The target is the addiction module toxin RelE from the Bacteroidota/Chlorobiota group, or possibly one domain of it.

Target sequence: MAKRVIWSHQAHINRKEILQYWNERNKSNQYSRKLNELIKNAVIQISIFPKIGIPTDFEDVRCKTLKDYRIFYKEESDTISILSIWDCRKNPDEIKKIL

The binder is a nanobody of 123 residues, numbered sequentially rather than by an antibody scheme.

Starting design: QVQLQESGGGLVQPGGSLRLSCAASGDIDKKLAIGWYRQAPGHQRELVAVKFKKMGIQYTESVKGRFTISRDNARKMVYLQMNSLKPEDTAVYYCNALIDDPGGGQFKIADYWGQGTQVTVSS

Here is the predicted structure of the unmutated complex.
């Protein structure tokens, strides 16, 4: 079944910042609304198929790519924890600090 | 609130076909995924087919090529066309919707289920 989804504080902030970036860049919320729908759909897909993401170096943490972003999550017995949403264009060493 | 009601179940011989219907009512514009699950006696409820709003359709391996999920947005209906039915397809089939629930604040996803419809494939 679909596992219960828990958003970490960091992931919540990441999502808001990503959507705000596009609102400001485009002077419109049209793309950010589409992107938000894509993010939510990816999270639902993870909740149904927890093994869909690629394993990472962190124990029980997987990563699913969505456009220029990576969604990091952890599977537990009855929950999926969304840990962060990372912009793939940023320095990879920085992601270790938020995981 | 979302309400789901399945129909179209019944008794069919192996190799036969059935079309299940799921009527959705309520605030379904926030639907993120809709699909079909089934539960046979003594087994856990398992995914059959799911249609994501933005990510396409996924089927469990045992039904690929035989089952087809489809949607009629105007009538707020979701269908599962089941062809080449086998005894192992015998189960209660449930319609399921995952809805964005902004009332919960922090990205809550509400999980709605129908009451189920029995499909029996006689062997």
């Amino acid at each position: 079944m679909a596992k219960r989804v828990i958003w970490s504080h960091q992931a919540h902030i990441n999502r808001k910042e990503i959507l705000q970036y596009w609102n400001e860049r485009n002077k419109s919320n049209q793309y950010s609304r589409k992107l938000n729908e894509l993010i939510k759909n990816a999270v639902i897909q993870i909740s149904i198929f927890p093994k869909i993401g690629i394993p990472t170096d962190f124990e029980d943490v997987r990563c699913k790519t969505l456009k220029d972003y990576r969604i990091f999550y952890k599977e537990e017995s009855d929950t999926i924890s969304i840990l962060s949403i990372w912009d793939c264009r940023k320095n990879p060493d920085e992601i270790k600090k938020i995981l | 609130q979302v309400q789901l009601q399945e129909s179209g179940g019944g008794l069919v011989q192996p190799g036969g076909s059935l079309r299940l219907s799921c009527a959705a009512s309520g605030d379904i514009d926030k639907k993120l995924a809709i699909g079909w699950y089934r539960q046979a006696p003594g087994h856990q409820r398992e995914l059959v087919a799911v249609k994501f709003k933005k990510m396409g359709i996924q089927y469990t391996e045992s039904v690929k090529g035989r089952f087809t999920i489809s949607r009629d947005n105007a009538r707020k209906m979701v269908y599962l066309q089941m062809n080449s039915l086998k005894p192992e397809d015998t189960a209660v089939y449930y319609c399921n919707a995952l809805i964005d629930d902004p009332g919960g604040g922090q990205f809550k996803i509400a999980d709605y289920w129908g009451q189920g419809t029995q499909v029996t494939v006689s062997s």

The site centres on a helical stretch of the target that carries charged Glu37 and Lys40, polar Asn41 and Gln45, and hydrophobic Leu38, Ile44 and Ile48. Nearby lie Met1 and Phe49, in loops, and Val5 and Trp7, in a strand. All structures and outcomes here are predictions from modelled interfaces, not measurements. Each variant is built on and compared with the best design so far, called the reference, which is initially the starting design.

The first variant, Leu32Pro, alters a CDR1 leucine that rests against the target's Lys40 and Ile44. It is a poorer predicted binder, and its position on the target is uncertain. Proline is shorter and constrains the backbone, either of which could unsettle the loop.

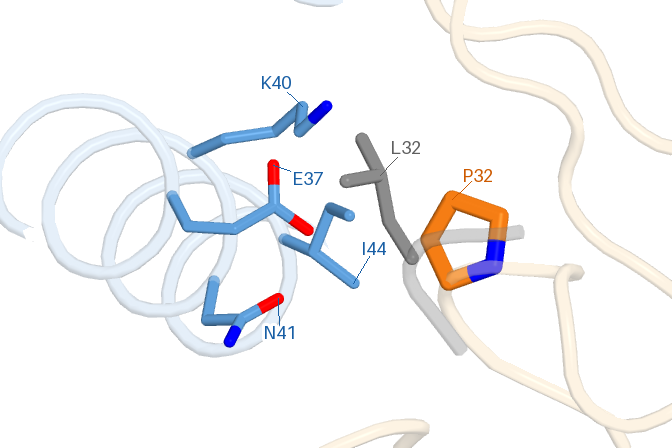
Leu32Pro beside target Glu37, Lys40, Asn41 and Ile44, with the old side chain gray, the new one orange and target residues blue, as in all close-ups. Throughout, dashed lines are the polar contacts of just the one model drawn; the description keeps to bonds found in a majority of the models.

Leu32Phe puts an aromatic ring in place of the same leucine, next to target Lys40 and Ile44. This variant also ranks lower, with no reliable placement. Hydrophobicity alone appears insufficient, and the rigid ring may be too bulky for the space.

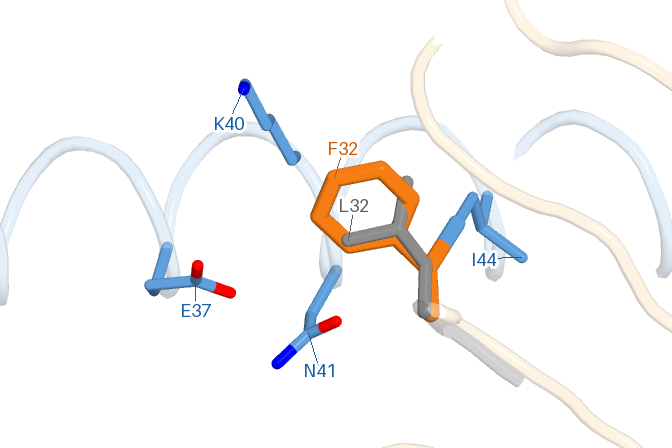
Leu32Phe with target Glu37, Lys40, Asn41 and Ile44.

In CDR3, Asp100Tyr replaces an aspartate that lies along the target's Lys40 and forms a salt bridge with it. The result is a poorer predicted binder whose pose is unresolved. Tyrosine lacks the negative charge that complements lysine, a likely cause of the decline.

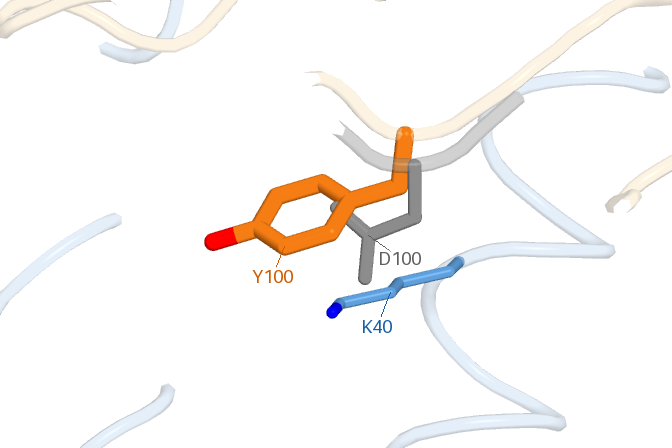
Asp100Tyr, laid onto the reference pose, with target Lys40.

Phe52Gly removes a CDR2 ring that contacts target Ile44, Gln45, Ile48 and Phe49. The variant ranks below the reference and has no dependable pose. Glycine presumably leaves this largely hydrophobic patch uncovered and also loosens the backbone.

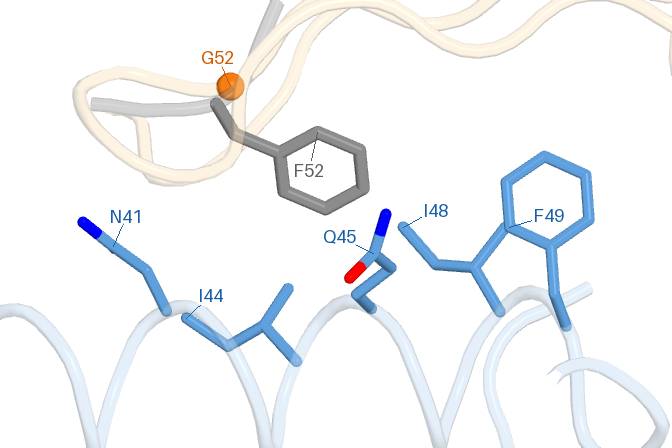
Phe52Gly with target Asn41, Ile44, Gln45, Ile48 and Phe49.

Lys54Leu, also in CDR2, exchanges a lysine that touches target Glu37, Leu38 and Asn41 and makes a backbone hydrogen bond to Asn41. It is a better predicted binder and becomes the reference. Leucine keeps the same contacts, so they do not explain the gain by themselves. Because the lysine made no salt bridge, a nonpolar side chain may cover Leu38 without the cost of partly burying a charge.

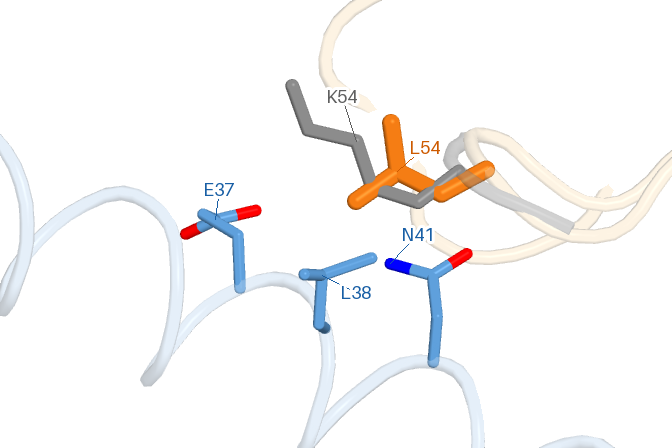
Lys54Leu with target Glu37, Leu38 and Asn41.

Asp100Gly strips away the CDR3 side chain paired with target Lys40. The design ranks far lower, and no trustworthy pose emerges. The missing salt bridge is again a probable cause, perhaps compounded by a more flexible loop.

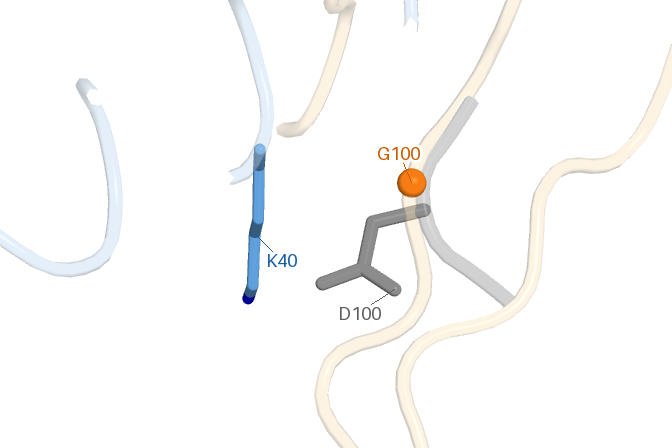
Asp100Gly, laid onto the reference pose, with target Lys40.

The next variant combines Ala33Trp in CDR1 with Ile109Thr in CDR3. The alanine only grazes target Ile44, whereas the isoleucine sits against Val5 and Ile44. Together the mutations give a much poorer predicted binder that cannot be placed with confidence. Tryptophan may crowd the interface and threonine may weaken a hydrophobic contact, but their effects cannot be separated.

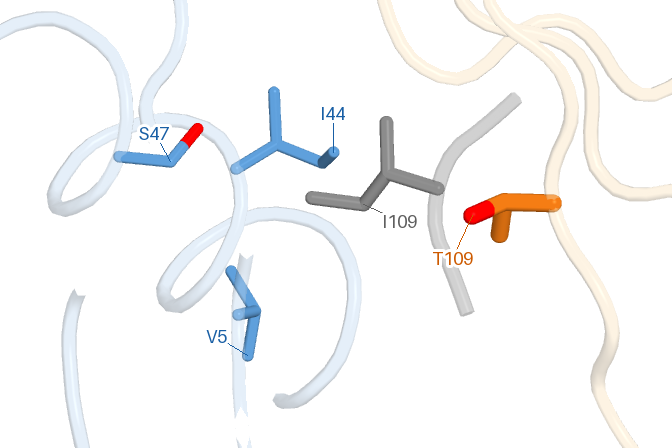
Ile109Thr, laid onto the reference pose, with target Val5, Ile44 and Ser47.

Gln106Arg changes a CDR3 glutamine that leans on the target's His12. The ranking is essentially unchanged, and the reference stays. Arginine retains that contact and adds a hydrogen bond to the backbone of target Trp7. At the edge of the site, such a bond may do little more than replace one to water.

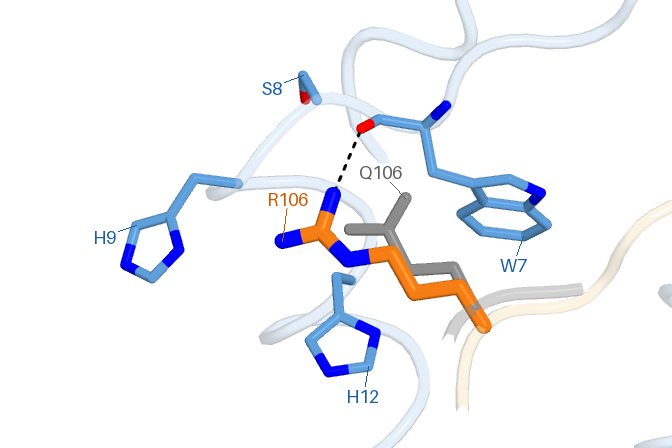
Gln106Arg with target Trp7, Ser8, His9 and His12.

Met55Leu in CDR2 is introduced together with Leu98Ile in CDR3. The methionine lies against target Leu38, Asn41, Ala42 and Gln45, and the leucine against Ala2, Ile44 and Ile48. This variant ranks far higher, and both mutations are carried forward. Leu55 keeps the methionine's partners, while Ile98 holds Ile44 and Ile48 but leaves Ala2. Elsewhere, binder Leu32 gains a backbone hydrogen bond to Asn41, binder Lys53 settles against Glu37, and binder Gln58 hydrogen bonds to Gln45. The new shapes may seat the nanobody more closely along the helix, though neither mutation can be credited alone.

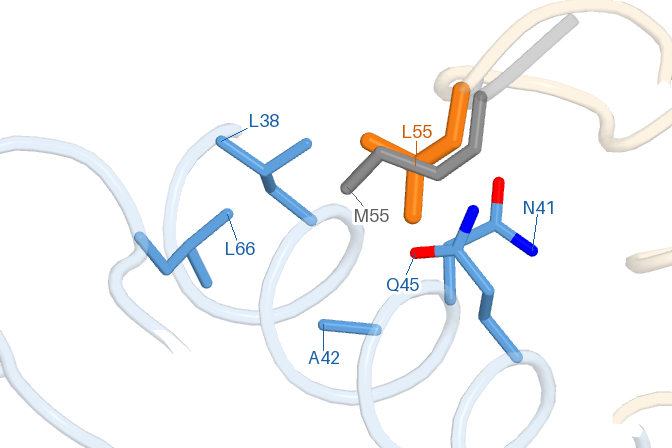
Met55Leu with target Leu38, Asn41, Ala42, Gln45 and Leu66.

Asp100Thr substitutes a small, neutral polar residue for the aspartate bridging to target Lys40. It is a far poorer predicted binder. Threonine contacts Ile44 instead, and although binder Leu32 picks up contact with Lys40, the salt bridge is gone. The binder's Arg45, Lys53 and Leu55 also lose nonpolar contact with Met1, Glu37 and Leu38, respectively, suggesting that the charge pair helps position the wider interface.

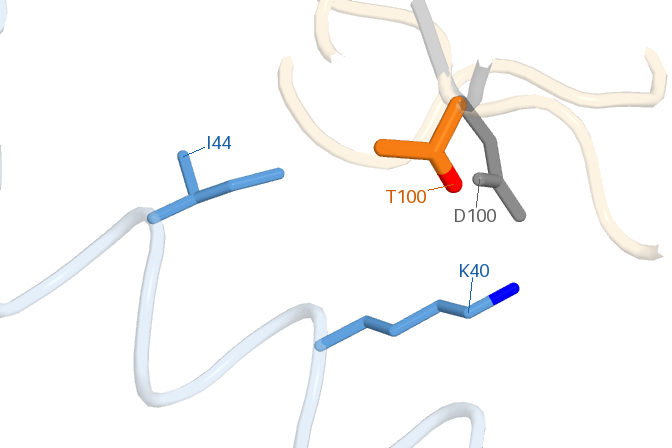
Asp100Thr with target Lys40 and Ile44.

Phe52Met offers a flexible hydrophobic chain in place of the CDR2 ring, which now touches target Asn41 as well as Ile44, Gln45, Ile48 and Phe49. The variant falls far in rank, and its binding mode is uncertain. Taken with the glycine result, this suggests that the patch needs the breadth and rigidity of a ring.

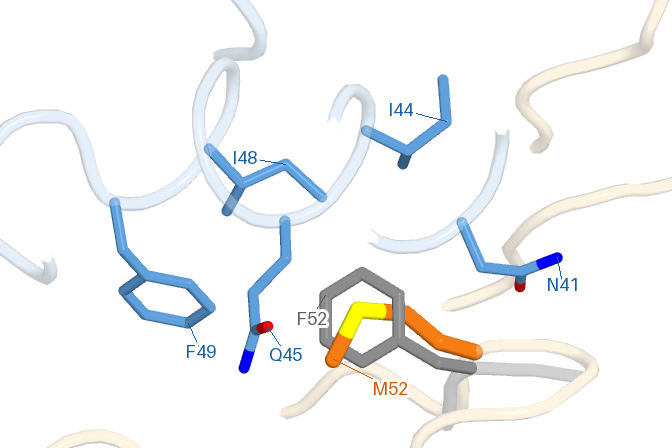
Phe52Met with target Asn41, Ile44, Gln45, Ile48 and Phe49.

Ala33Ile enlarges the CDR1 alanine that makes only glancing contact with target Ile44. A much poorer predicted binder results, again without a reliable pose. As the earlier tryptophan variant also declined, there may be little room here, either against the target or within the nanobody.

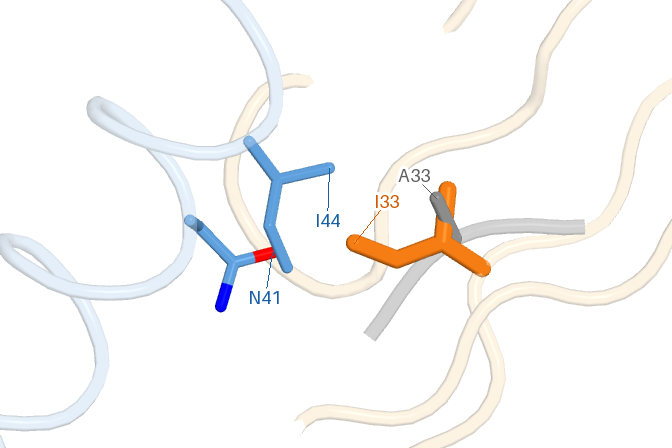
Ala33Ile with target Asn41 and Ile44.

Pro102Asp replaces a CDR3 proline that has no consistent contact with the target. The variant ranks higher and is adopted as the reference. Asp102 forms a salt bridge with target Lys40, joining the binder's Asp100. The gain probably comes from giving this lysine another acidic partner without sacrificing an existing contact.

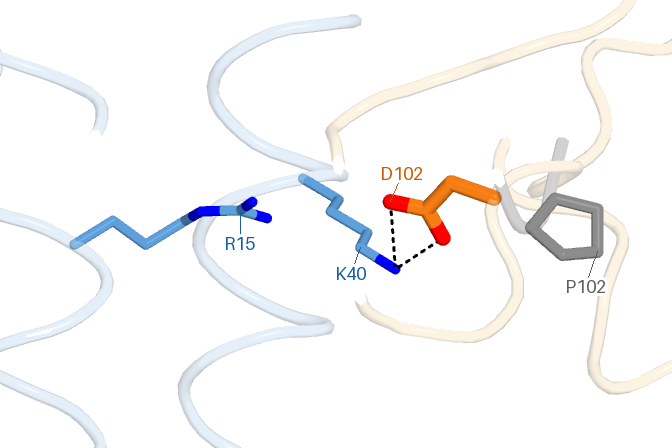
Pro102Asp with target Arg15 and Lys40.

Asp100Val and Gly105Asn together alter the aspartate paired with target Lys40 and a CDR3 glycine that just brushes Arg15. The combination is a far poorer predicted binder. Val100 meets Ile44 rather than Lys40, while Asn105 lies against target His12 and makes a backbone hydrogen bond to it. Binder Ile109 gains contact with Val5, but Lys53 fits less closely against Glu37 and Gln58 loses its bond to Gln45. Removing Asp100 is the likelier cause, given the earlier single mutations, although Asn105 is not tested alone.

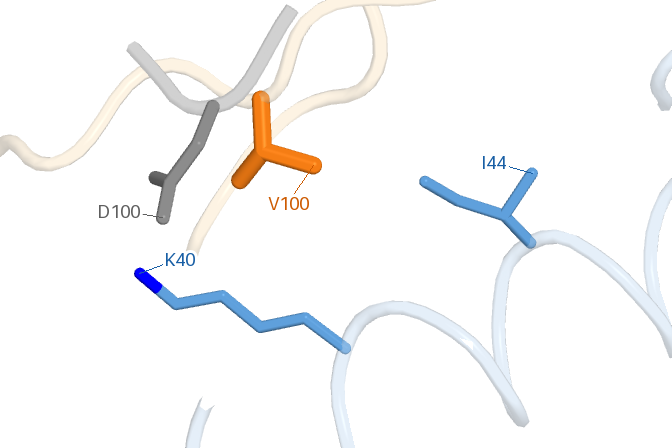
Asp100Val with target Lys40 and Ile44.

Gly105Asp places an acid at the same glycine, on the fringe of target Arg15. It ranks about level with the reference and is not retained. The aspartate makes a backbone hydrogen bond to Arg15 and rests against target Lys16, forming a salt bridge. Solvent exposure or the loss of glycine's backbone freedom may offset these additions.

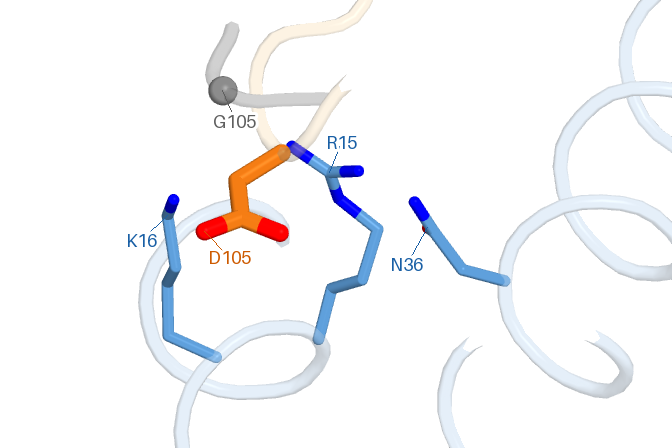
Gly105Asp with target Arg15, Lys16 and Asn36.

Leu32Gln is paired with Asp100Ile. Both original residues touch target Lys40, the leucine also making a backbone hydrogen bond to Asn41 and the aspartate supplying its salt bridge. The variant ranks lower. Gln32 keeps the leucine's contacts and adds hydrogen bonds to Glu37 and Asn41, while Ile100 lies against Lys40 and Ile44 with no charge to offer. Surrounding contacts shift both ways, with binder Phe107, for example, trading Val5 for Arg15. The lost salt bridge plausibly outweighs the new bonds, though neither mutation is isolated.

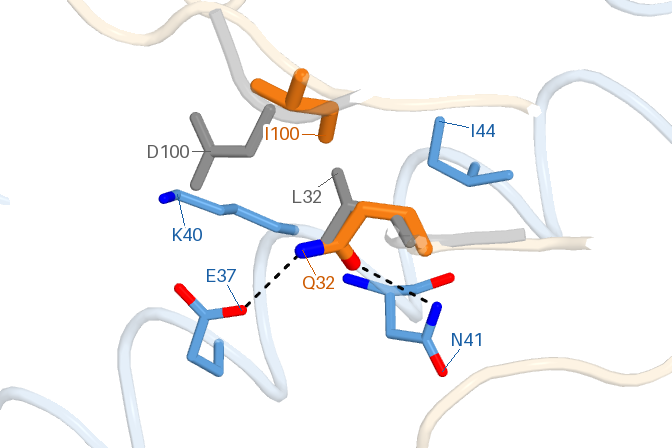
Leu32Gln and Asp100Ile with target Glu37, Lys40, Asn41 and Ile44.

Leu32Glu and Gly103Asp introduce acids at the leucine contacting target Lys40 and Asn41 and at a CDR3 glycine with no persistent partner. The variant is neither a better nor a poorer predicted binder. Glu32 keeps the backbone bond to Asn41, adds another hydrogen bond to it and touches Ile44, but leaves Lys40 and approaches the like-charged Glu37. Asp103 finds no lasting contact. Gains and losses may simply cancel.

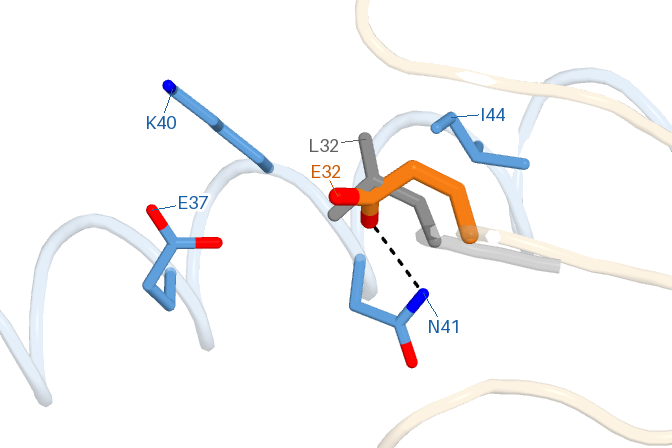
Leu32Glu, from the double variant, with target Glu37, Lys40, Asn41 and Ile44.

Leu32Glu is then made alone, replacing the same leucine beside target Lys40 and Asn41. Its rank is again comparable, so the reference stands and Gly103Asp appears to have mattered little. Glu32 bonds to Asn41 and touches Ile44, this time without the close approach to Glu37. In both glutamate variants, binder Leu55 gains a backbone bond to Asn41, while Phe52 and Lys53 lose nonpolar contact with Asn41 and Glu37, respectively, which suggests an even trade.

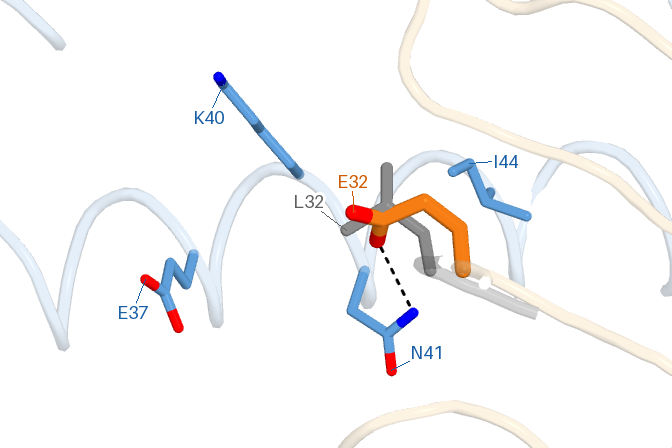
Leu32Glu alone with target Glu37, Lys40, Asn41 and Ile44.

The best design overall carries Lys54Leu, Met55Leu, Leu98Ile and Pro102Asp. It is a far better predicted binder than the starting design, and its interface is modelled with confidence.

Final design: QVQLQESGGGLVQPGGSLRLSCAASGDIDKKLAIGWYRQAPGHQRELVAVKFKLLGIQYTESVKGRFTISRDNARKMVYLQMNSLKPEDTAVYYCNAIIDDDGGGQFKIADYWGQGTQVTVSS

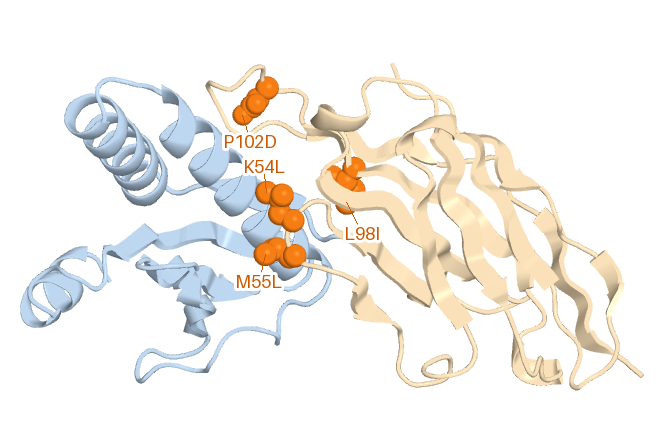
The final complex, with the target pale blue, the binder pale orange and the side chains that differ from the start as orange spheres.

The predictions favor a binder that covers the hydrophobic face of the target's helix while meeting its charges. Target Lys40 is best served by aspartates at binder positions 100 and 102, and every variant lacking Asp100 ranks lower. The patch around target Ile44, Ile48 and Phe49 favors the ring of binder Phe52, with Ile98 and Ile109 alongside at Ile44. Near target Leu38, leucine is favored at binder position 54 and, in combination with Ile98, at 55. Binder Lys53 pairs with Glu37, Gln58 bonds to Gln45, and CDR1 and CDR2 make backbone hydrogen bonds to Asn41. Binder Phe107 covers Val5, Trp7 and Val43, and framework residues meet Met1 and Phe49, although these contacts are not tested directly.

On the binder, the predictions argue against neutralizing position 100, removing the ring at 52, enlarging Ala33, or placing proline or phenylalanine at 32, where leucine and glutamate serve about equally. Extra polar contacts from positions 105 and 106, at the rim of the site, bring no clear predicted benefit.